# Side-chain replacements in a minibinder against a peptidyl-prolyl cis-trans isomerase

The target was a peptidyl-prolyl cis-trans isomerase from Pseudomonadota.

Target sequence: MKTSTALALLLSTACALPLAAQAEVLPSGVNIDHLKVGTGAQPTADSTVKVHYRGTLADGKEFDSSYKRGEPISFPLKGVIPCWTEGVQKMKVGGKAKLVCPPATAYGSRGAGGVIPPDATLTFEIELLDVTAR

Starting binder sequence: QMTLRQKVQKFLSFLFLSGGKLSDEEYKALFRKTMGDGNTDIYEEFIRAYKAGDYEKLEKAAEEYVEKNQ

Co-folded model of the target and the binder:
């Protein structure tokens, strides 16, 4: 019984490792899962980026989405929450990633009253559509 | 091309994503870029609620503005 369980675990680990190899964890604790690796420009901290995104709470409740507006959003990376500043710089245009944002990289213990509870970990799915320097 | 509701929602998304990191001048510039010059009367109410951390009040003010002006 132990030998059969150990063998199944090895097989399961081997199958999972290729997907986990596309994930990275930043020093701030931001997790990035590259769902699709882009082939275009990579933004820097000074870039303005154009994205589609969807944000969800830990329970899966969506709190924001550019998709439901039918219109992408553009913003300077220096002027957003640290999770995005750090995580989107790891993407390339044409890519899609899932960012898991610890509260310290998002809204912290304060939250965003009525929308983001205190100490919330946020998940964002982000499509990077364009990068403009400066 | 965007409806008033879409413009307001886009501006609220800028506020959320900014995390309080922008200057007042930068918030005003984003507001004008998103909302245009025809909606400047609501800017101070949105920013006041946002800086107070009262996002429920912010969303309510936004919904009332859209309902009144669309």
């Amino acid at each position: 019984m132990k030998t059969s369980t150990a063998l199944a675990l090895l097989l399961s680990t081997a199958c999972a490792l290729p997907l986990a190899a596309q994930a990275e964890v930043l020093p701030s604790g931001v997790n990035i899962d590259h769902l699709k690796v882009g082939t275009g420009a990579q933004p820097t901290a000074d870039s303005t980026v154009k994205v589609h995104y969807r944000g969800t709470l830990a329970d899966g409740k969506e709190f924001d989405s550019s998709y439901k507006r039918g219109e992408p959003i553009s913003f300077p990376l220096k002027g957003v929450i640290p999770c995005w500043t750090e995580g989107v710089q790891k993407m390339k245009v044409g890519g899609k990633a899932k960012l898991v944002c610890p509260p310290a990289t998002a809204y912290g213990s304060r939250g965003a009253g009525g929308v983001i509870p205190p100490d919330a970990t946020l998940t964002f799915e982000i499509e990077l559509l364009d990068v403009t320097a400066r | 091309q965007m409806t008033l509701r879409q413009k307001v929602q886009k501006f609220l998304s800028f506020l959320f994503l900014s995390g309080g990191k922008l200057s007042d001048e930068e918030y005003k510039a984003l507001f004008r870029k998103t909302m245009g010059d025809g909606n400047t009367d609501i800017y101070e109410e949105f920013i006041r609620a946002y800086k107070a951390g009262d996002y429920e009040k912010l969303e309510k003010a936004a919904e009332e503005y859209v309902e009144k002006n669309q």

Every structure and binding outcome described here was predicted by computation, and none was measured.

## Variant 1: M2L/G19L/D37E

With M2L/G19L/D37E in place, the binder was predicted to bind better than the starting design. In a binder loop, Gly19 had only grazed the target's Ile81 and Tyr107, whereas Leu19 laid a hydrophobic side chain against both. Binder Leu2 kept the methionine's contact with target Glu71 and added Arg69, while loop position 37 stayed off the interface. Elsewhere, binder Gln6 and Phe16 picked up target Arg69 and Ala112 respectively, and binder Leu22 left target Gly79.

The new packing at position 19 seemed the likeliest source of the gain, although no replacement was tested alone. All three were carried forward, making this variant the incumbent.

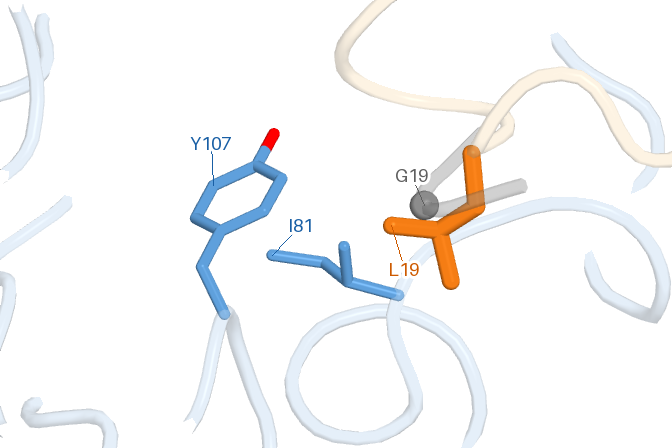
G19L beside target Ile81 and Tyr107, with the old side chain in gray, the new one in orange and the target's residues in blue. The close-ups each come from a single predicted structure, whose polar contacts are dashed; the discussion ignores those that don't recur across predictions.

## Variant 2: E59K

E59K left predicted binding essentially unchanged. Glu59, in the binder's fourth helix, had brushed target Val115, and the lysine brushed Gly114 and Val115. That stretch of target loop is uncharged, which may be why reversing the charge mattered so little. Binder Ser13 also gained a hydrogen bond to target Tyr53, without evident benefit. The incumbent was kept.

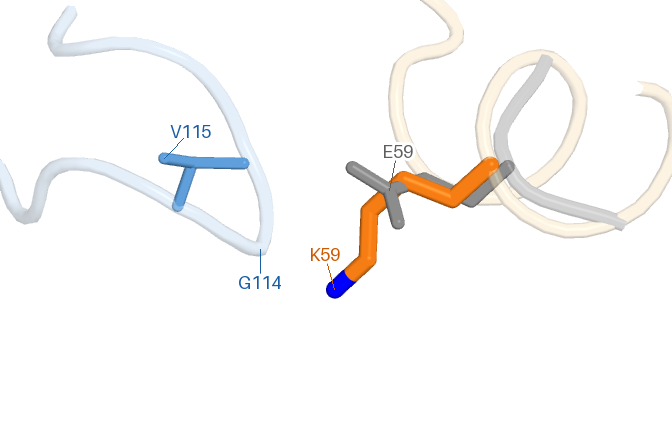
E59K next to target Gly114 and Val115.

## Variant 3: K10D/F16Y/S18M

Predicted binding after K10D/F16Y/S18M was greatly reduced. All three positions lay in the binder's first helix. Lys10 had rested against target Arg69 and Ile73 and formed a salt bridge with Glu71. Binder Phe16 had made a backbone hydrogen bond to target Tyr107 and touched Ala112, while binder Ser18 had skimmed target Gly79 and Val80.

The variant could not be placed reliably on the target, so its contacts were unknown. An aspartate would forfeit the salt bridge and might repel target Glu71, but the two bulkier replacements could also have contributed. None was retained.

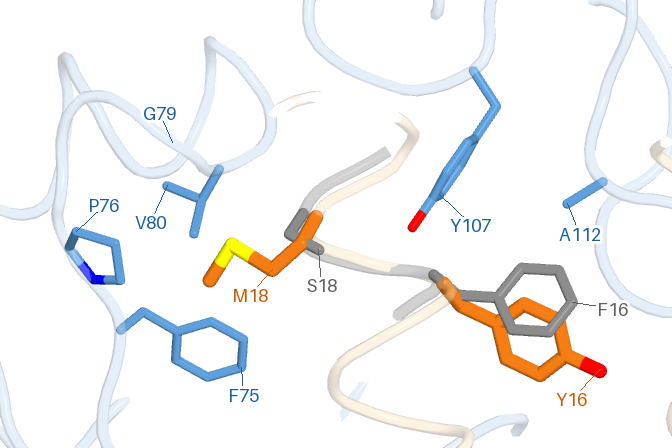
F16Y and S18M overlaid on the earlier design's pose, near target Phe75, Gly79, Val80, Tyr107 and Ala112.

## Variant 4: S13D

S13D made the modelled binder far less sticky toward the target. Ser13, in the binder's first helix, had hydrogen-bonded to both Asp64 and Arg69 of the target, a job suited to a small hydroxyl that can donate and accept. No dependable pose emerged with aspartate, presumably because it brought a negative charge up against target Asp64. The incumbent kept its serine.

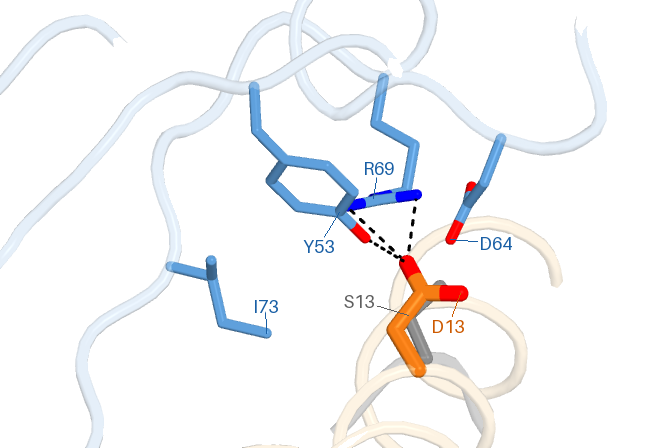
S13D among target Tyr53, Asp64, Arg69 and Ile73.

## Variant 5: F16L

With F16L, the binder was expected to bind better than the incumbent. The backbone hydrogen bond to target Tyr107 survived, but the side chain changed partners: phenylalanine had leaned on target Ala112, whereas leucine settled against the aromatic residues Phe63 and Tyr107. The smaller, more flexible side chain apparently fitted this hydrophobic surface better than a rigid ring. As the only replacement, F16L could be credited with the gain, and it entered the incumbent.

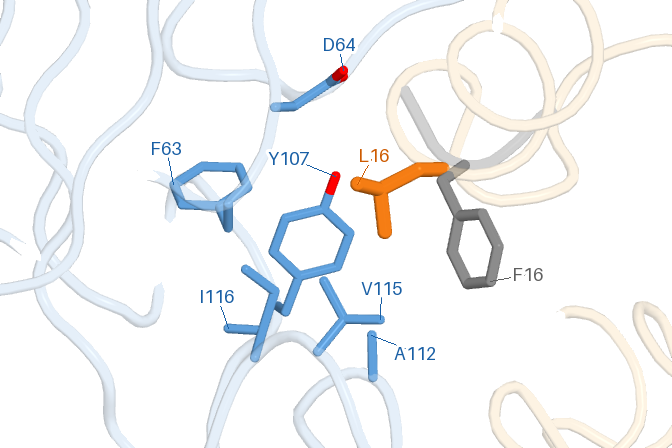
F16L with target Phe63, Asp64, Tyr107, Ala112, Val115 and Ile116.

## Variant 6: K10N/L17F/Y55M

K10N/L17F/Y55M sharply weakened predicted binding. Binder Asn10 still touched target Ile73 and hydrogen-bonded to Arg69, but the salt bridge to Glu71 was gone. Leu17, in the binder's first helix, had occupied a pocket lined by target Tyr53, Phe75, Trp84 and Phe124; phenylalanine kept those contacts and added Val80.

In the fourth helix, binder Tyr55 had covered target Ala112 and Gly113, whereas methionine lay against Ala112 and Val115 and made a main-chain hydrogen bond with Gly113. Binder Phe14 also gained target Ser74, and binder Lys21 lost its packing against target Gly79. The missing charge and a crowded pocket were both possible causes, and the variant was dropped.

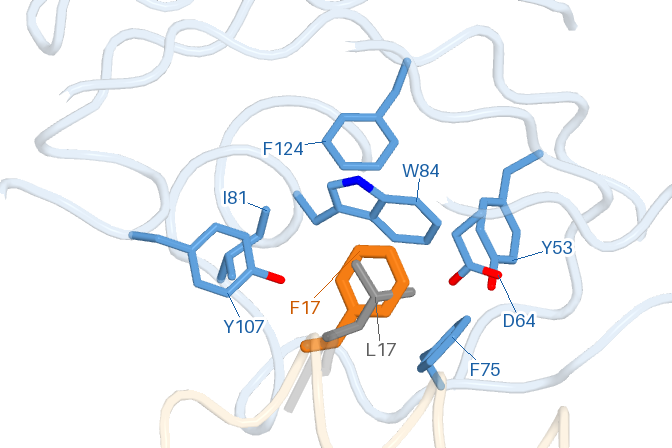
L17F surrounded by target Tyr53, Phe75, Ile81, Trp84 and Phe124.

## Variant 7: L17F

Computed binding after L17F alone was reduced. Binder Phe17 met the same aromatic target residues as leucine and kept the main-chain hydrogen bond with target Ile81, so the contacts did not explain the loss. The ring may simply have been too bulky for the pocket. The drop was smaller than in variant 6, suggesting that K10N, Y55M or both had done additional harm there. The incumbent stayed as it was.

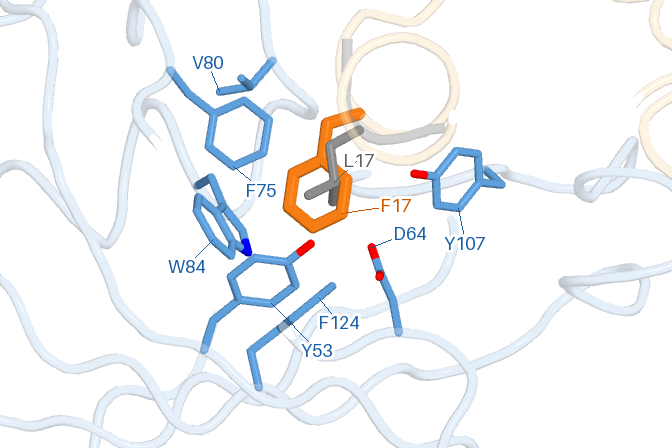
L17F with target Tyr53, Phe75, Val80, Trp84 and Phe124.

## Variant 8: L17I/S18I/K21M

L17I/S18I/K21M rendered the binder much less sticky in the prediction, with no trustworthy pose to inspect. Lys21, in the loop after the binder's first helix, had lain against target Gly79 and hydrogen-bonded to the backbone of Val80, and a methionine side chain has no equivalent donor. The isoleucines put adjacent β-branched residues in the helix, one at the pocket position and one where binder Ser18 had sat close to target Gly79 and Val80. These effects could not be separated, and nothing was carried forward.

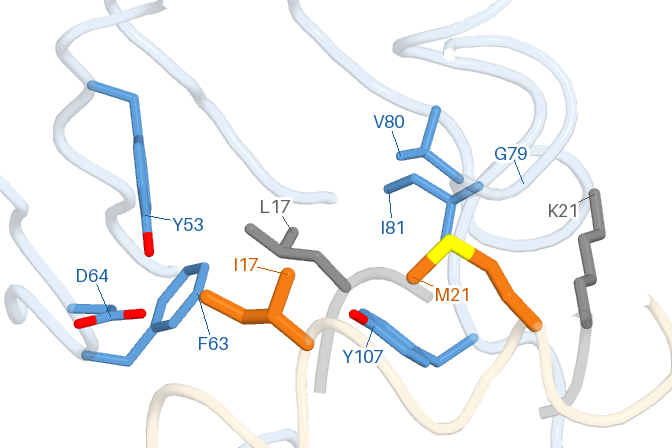
L17I and K21M near target Tyr53, Phe63, Gly79, Val80 and Ile81.

## Variant 9: F14L/L16W/Y55S

Carrying F14L/L16W/Y55S, the binder was predicted to bind worse than the incumbent. Phe14, in its first helix, had spanned target Ile73 and Phe75, but leucine reached only Ile73. Binder Trp16 kept the backbone hydrogen bond to target Tyr107, yet its packing moved from Phe63 and Tyr107 to Ala112 and Gly113. Binder Ser55 retained only target Gly113.

Binder Leu2 gained a contact with target Arg69, and binder Lys10 a hydrogen bond to the backbone of target Pro72. However, binder Ser13 lost its bond to target Arg69, and binder Leu17 lost target Tyr53 and Phe75. The pattern suggested a helix seated less well in the pocket, and the incumbent stood.

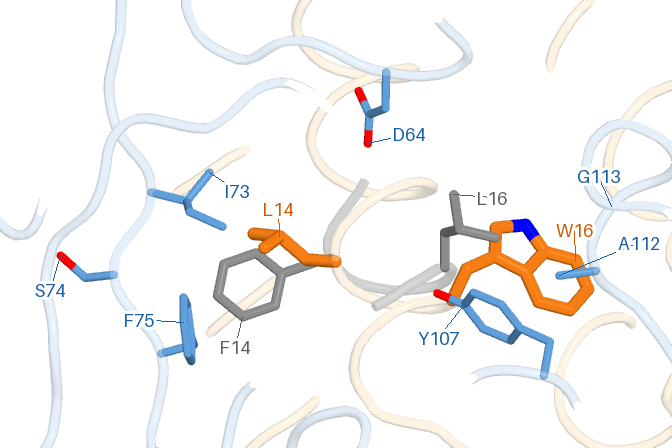
L16W and F14L with target Ile73, Phe75, Tyr107, Ala112 and Gly113.

## Variant 10: K10R/K21P/E59R

K10R/K21P/E59R greatly weakened modelled binding. Although still positive, binder Arg10 kept only target Ile73, losing Arg69 and the salt bridge to Glu71. Binder Pro21 gave up the lysine's contacts with target Gly79 and Val80. Nearby, binder Leu19 left target Tyr107 and formed a main-chain hydrogen bond with Gly79, as though proline had reshaped the loop.

Binder Arg59 merely brushed target Val115, as glutamate had, so the loss of the two lysines seemed the likelier explanation. The variant was discarded.

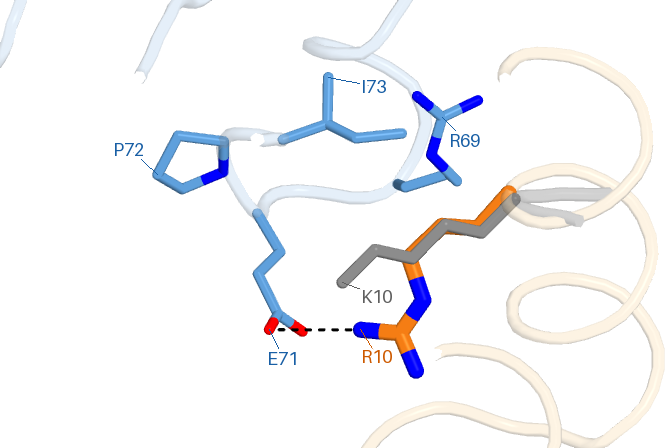
K10R beside target Arg69, Glu71, Pro72 and Ile73.

## Variant 11: L17I/E44K/E56D

Predicted binding after L17I/E44K/E56D was improved. Binder Ile17 preserved the aromatic pocket contacts and the main-chain bond with target Ile81, and also reached Val80. Lys44, in the binder's third helix, made no lasting contact, like the glutamate before it. In the fourth helix, binder Asp56 grazed target Gly114 as well as Gly113.

Isoleucine is aliphatic and the same size as leucine, and the pocket evidently accepted it, so L17I by itself was unlikely to explain variant 8. The gain could not be assigned to one replacement, and all three passed into the incumbent.

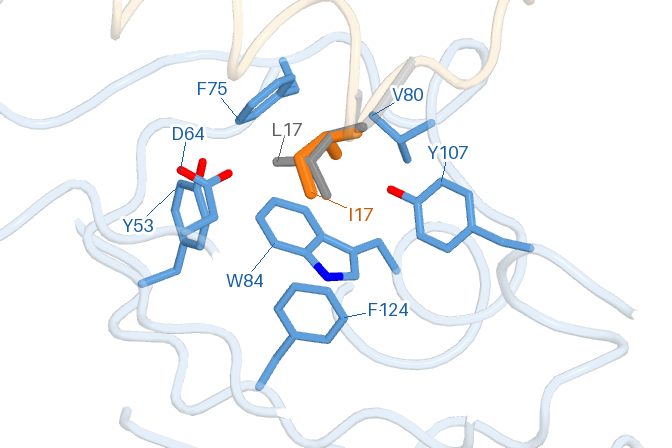
L17I among target Tyr53, Phe75, Val80, Trp84 and Phe124.

## Variant 12: K10S/I17Y/Y55W

K10S/I17Y/Y55W left the binder with a far weaker predicted grip, and its position on the target was uncertain. Serine could not reproduce the salt bridge from binder Lys10 to target Glu71. Tyrosine at binder position 17 brought a ring and a hydroxyl to a pocket where phenylalanine had already fared worse than leucine. Tryptophan added bulk where binder Tyr55 had rested on target Ala112, Gly113 and Val115. Any of these might have hurt, and none was kept.

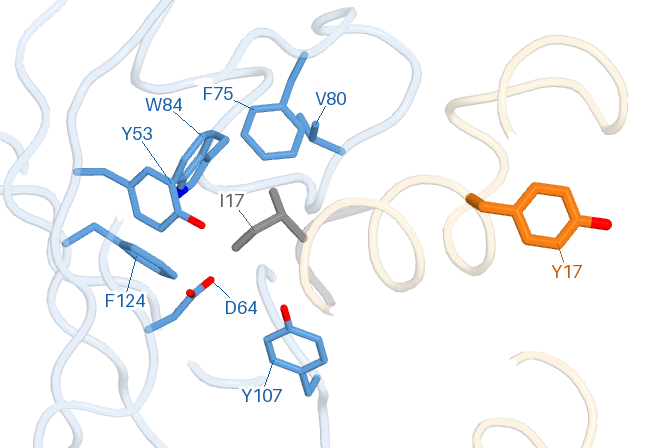
I17Y overlaid on the earlier design's pose, with target Tyr53, Phe75, Val80, Trp84 and Phe124.

## Variant 13: Q9G/L16W/L22T

With Q9G/L16W/L22T in place, the binder was expected to bind much worse, and no convincing complex emerged. In the incumbent, binder Leu16 had nestled against target Phe63, Asp64, Tyr107 and Val115, a space probably ill suited to tryptophan, as variant 9 had hinted. Binder Gln9 had hardly touched target Arg69, but glycine could have destabilized the first helix. Threonine also offered less hydrophobic surface where binder Leu22 had met target Gly79. The incumbent was unchanged.

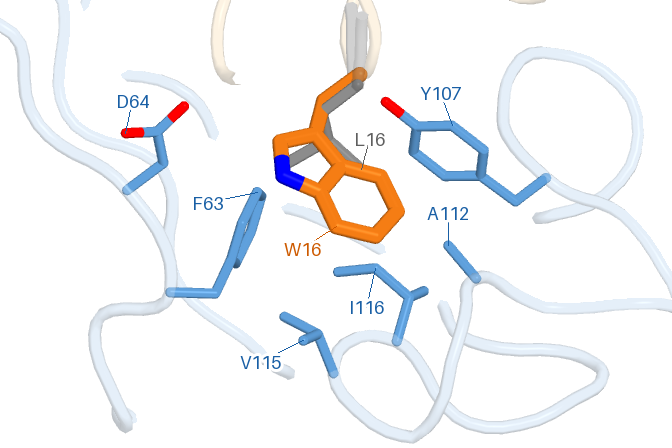
L16W with target Phe63, Asp64, Tyr107, Ala112, Val115 and Ile116.

## Variant 14: I17L/L30Q/T34I

I17L/L30Q/T34I strengthened predicted binding. The restored binder Leu17 kept the aromatic contacts and the main-chain hydrogen bond, and packed against target Ile81 in place of Val80. In the binder's second helix, Gln30 just reached target Ser74, where leucine had made no lasting contact, and position 34 remained off the interface. Binder Leu16 lost its contact with target Asp64.

These small shifts did not clearly account for the gain, nor did they establish leucine as superior to isoleucine, since the second helix changed too. The variant became the incumbent.

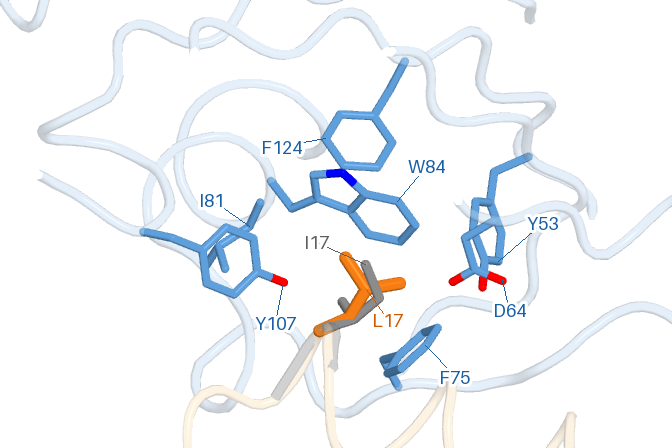
I17L among target Tyr53, Phe75, Ile81, Trp84 and Phe124.

## Variant 15: T40V/E63D/Y65F

Computed binding after T40V/E63D/Y65F was about the same. Position 40 lay in the binder's third helix and positions 63 and 65 in its fourth, and none engaged the target before or after. Fairly conservative replacements away from the interface presumably had little to act on, and they were not adopted.

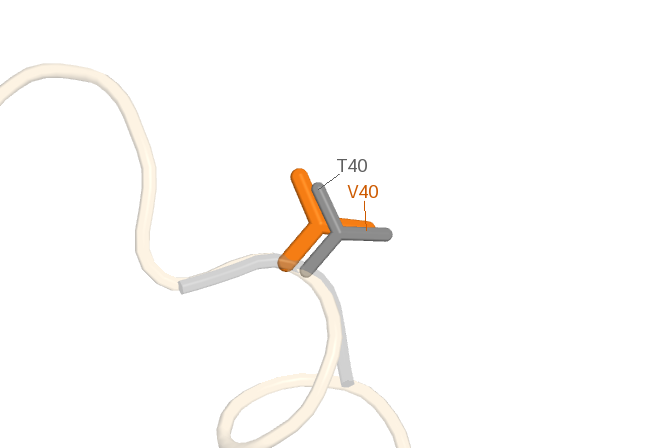
T40V in the binder, with no target residue near enough to be drawn.

## Variant 16: A29E/G38E/E63D

A29E/G38E/E63D made the modelled binder no more or less sticky to any clear degree. The replacements fell in the binder's second helix, the following loop and the fourth helix, where neither old nor new residues held a contact with the target. Extra negative charge there appeared to be tolerated, and the incumbent was retained.

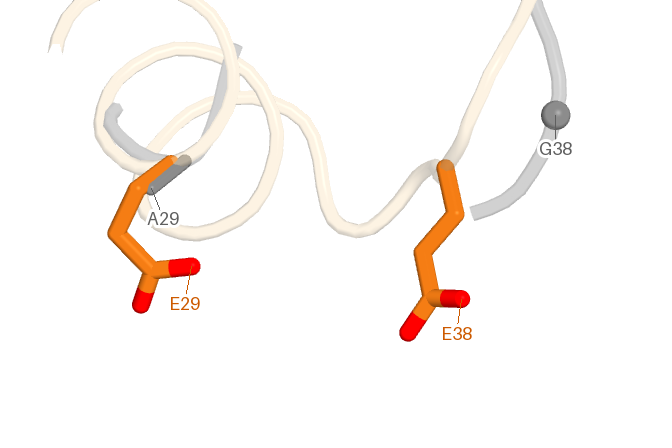
A29E and G38E in the binder, with no target residue close enough to show.

## The final design

The best design overall was variant 14, which had a confidently modelled interface and was predicted to bind far better than the starting binder. It carried M2L/F16L/G19L/L30Q/T34I/D37E/E44K/E56D, with position 17 back at its original leucine.

Final binder sequence: QLTLRQKVQKFLSFLLLSLGKLSDEEYKAQFRKIMGEGNTDIYKEFIRAYKAGDYDKLEKAAEEYVEKNQ

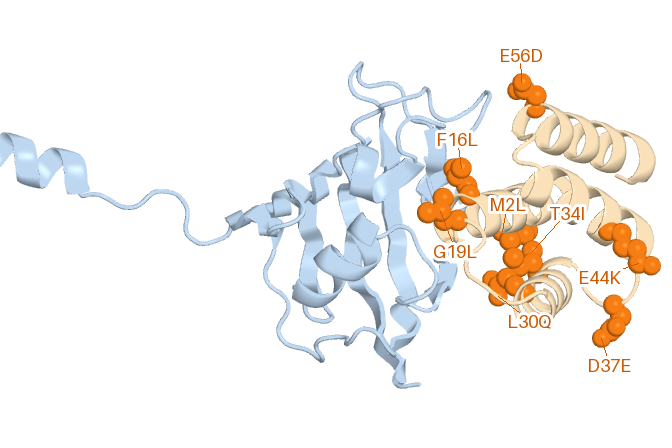
The whole final complex, with the target in pale blue, the binder in pale orange and the side chains that differ from the start as orange spheres.

## What this target wants from a binder

The predictions favored an interface carried by the binder's first helix and the loop after it. At binder position 17 they favored leucine or isoleucine, seated among target Tyr53, Phe75, Trp84 and Phe124, with a main-chain hydrogen bond to Ile81. At binder position 16 they favored leucine, against target Phe63 and Tyr107. Phenylalanine did worse than leucine at both positions in single replacements, and tyrosine or tryptophan there appeared only in losing combinations.

On the polar side, the predictions favored a small hydroxyl at binder position 13, bonded to target Asp64 and Arg69. With less certainty, because these positions changed only in combination, they favored binder Lys10 for its salt bridge to target Glu71 and binder Lys21 for its bond to the backbone of target Val80. The same caution applied to the surrounding packing: binder Phe14 on target Ile73, Phe75 and Pro76, binder Leu19 on target Ile81 and Tyr107, and binder Tyr55 on target Ala112 and Gly113.

The things to avoid in the binder, by these predictions, were aromatic bulk at positions 16 and 17, aspartate at position 13 and, probably, the loss of Lys10 or Lys21. Variants confined to the rim or to positions away from the target made little predicted difference.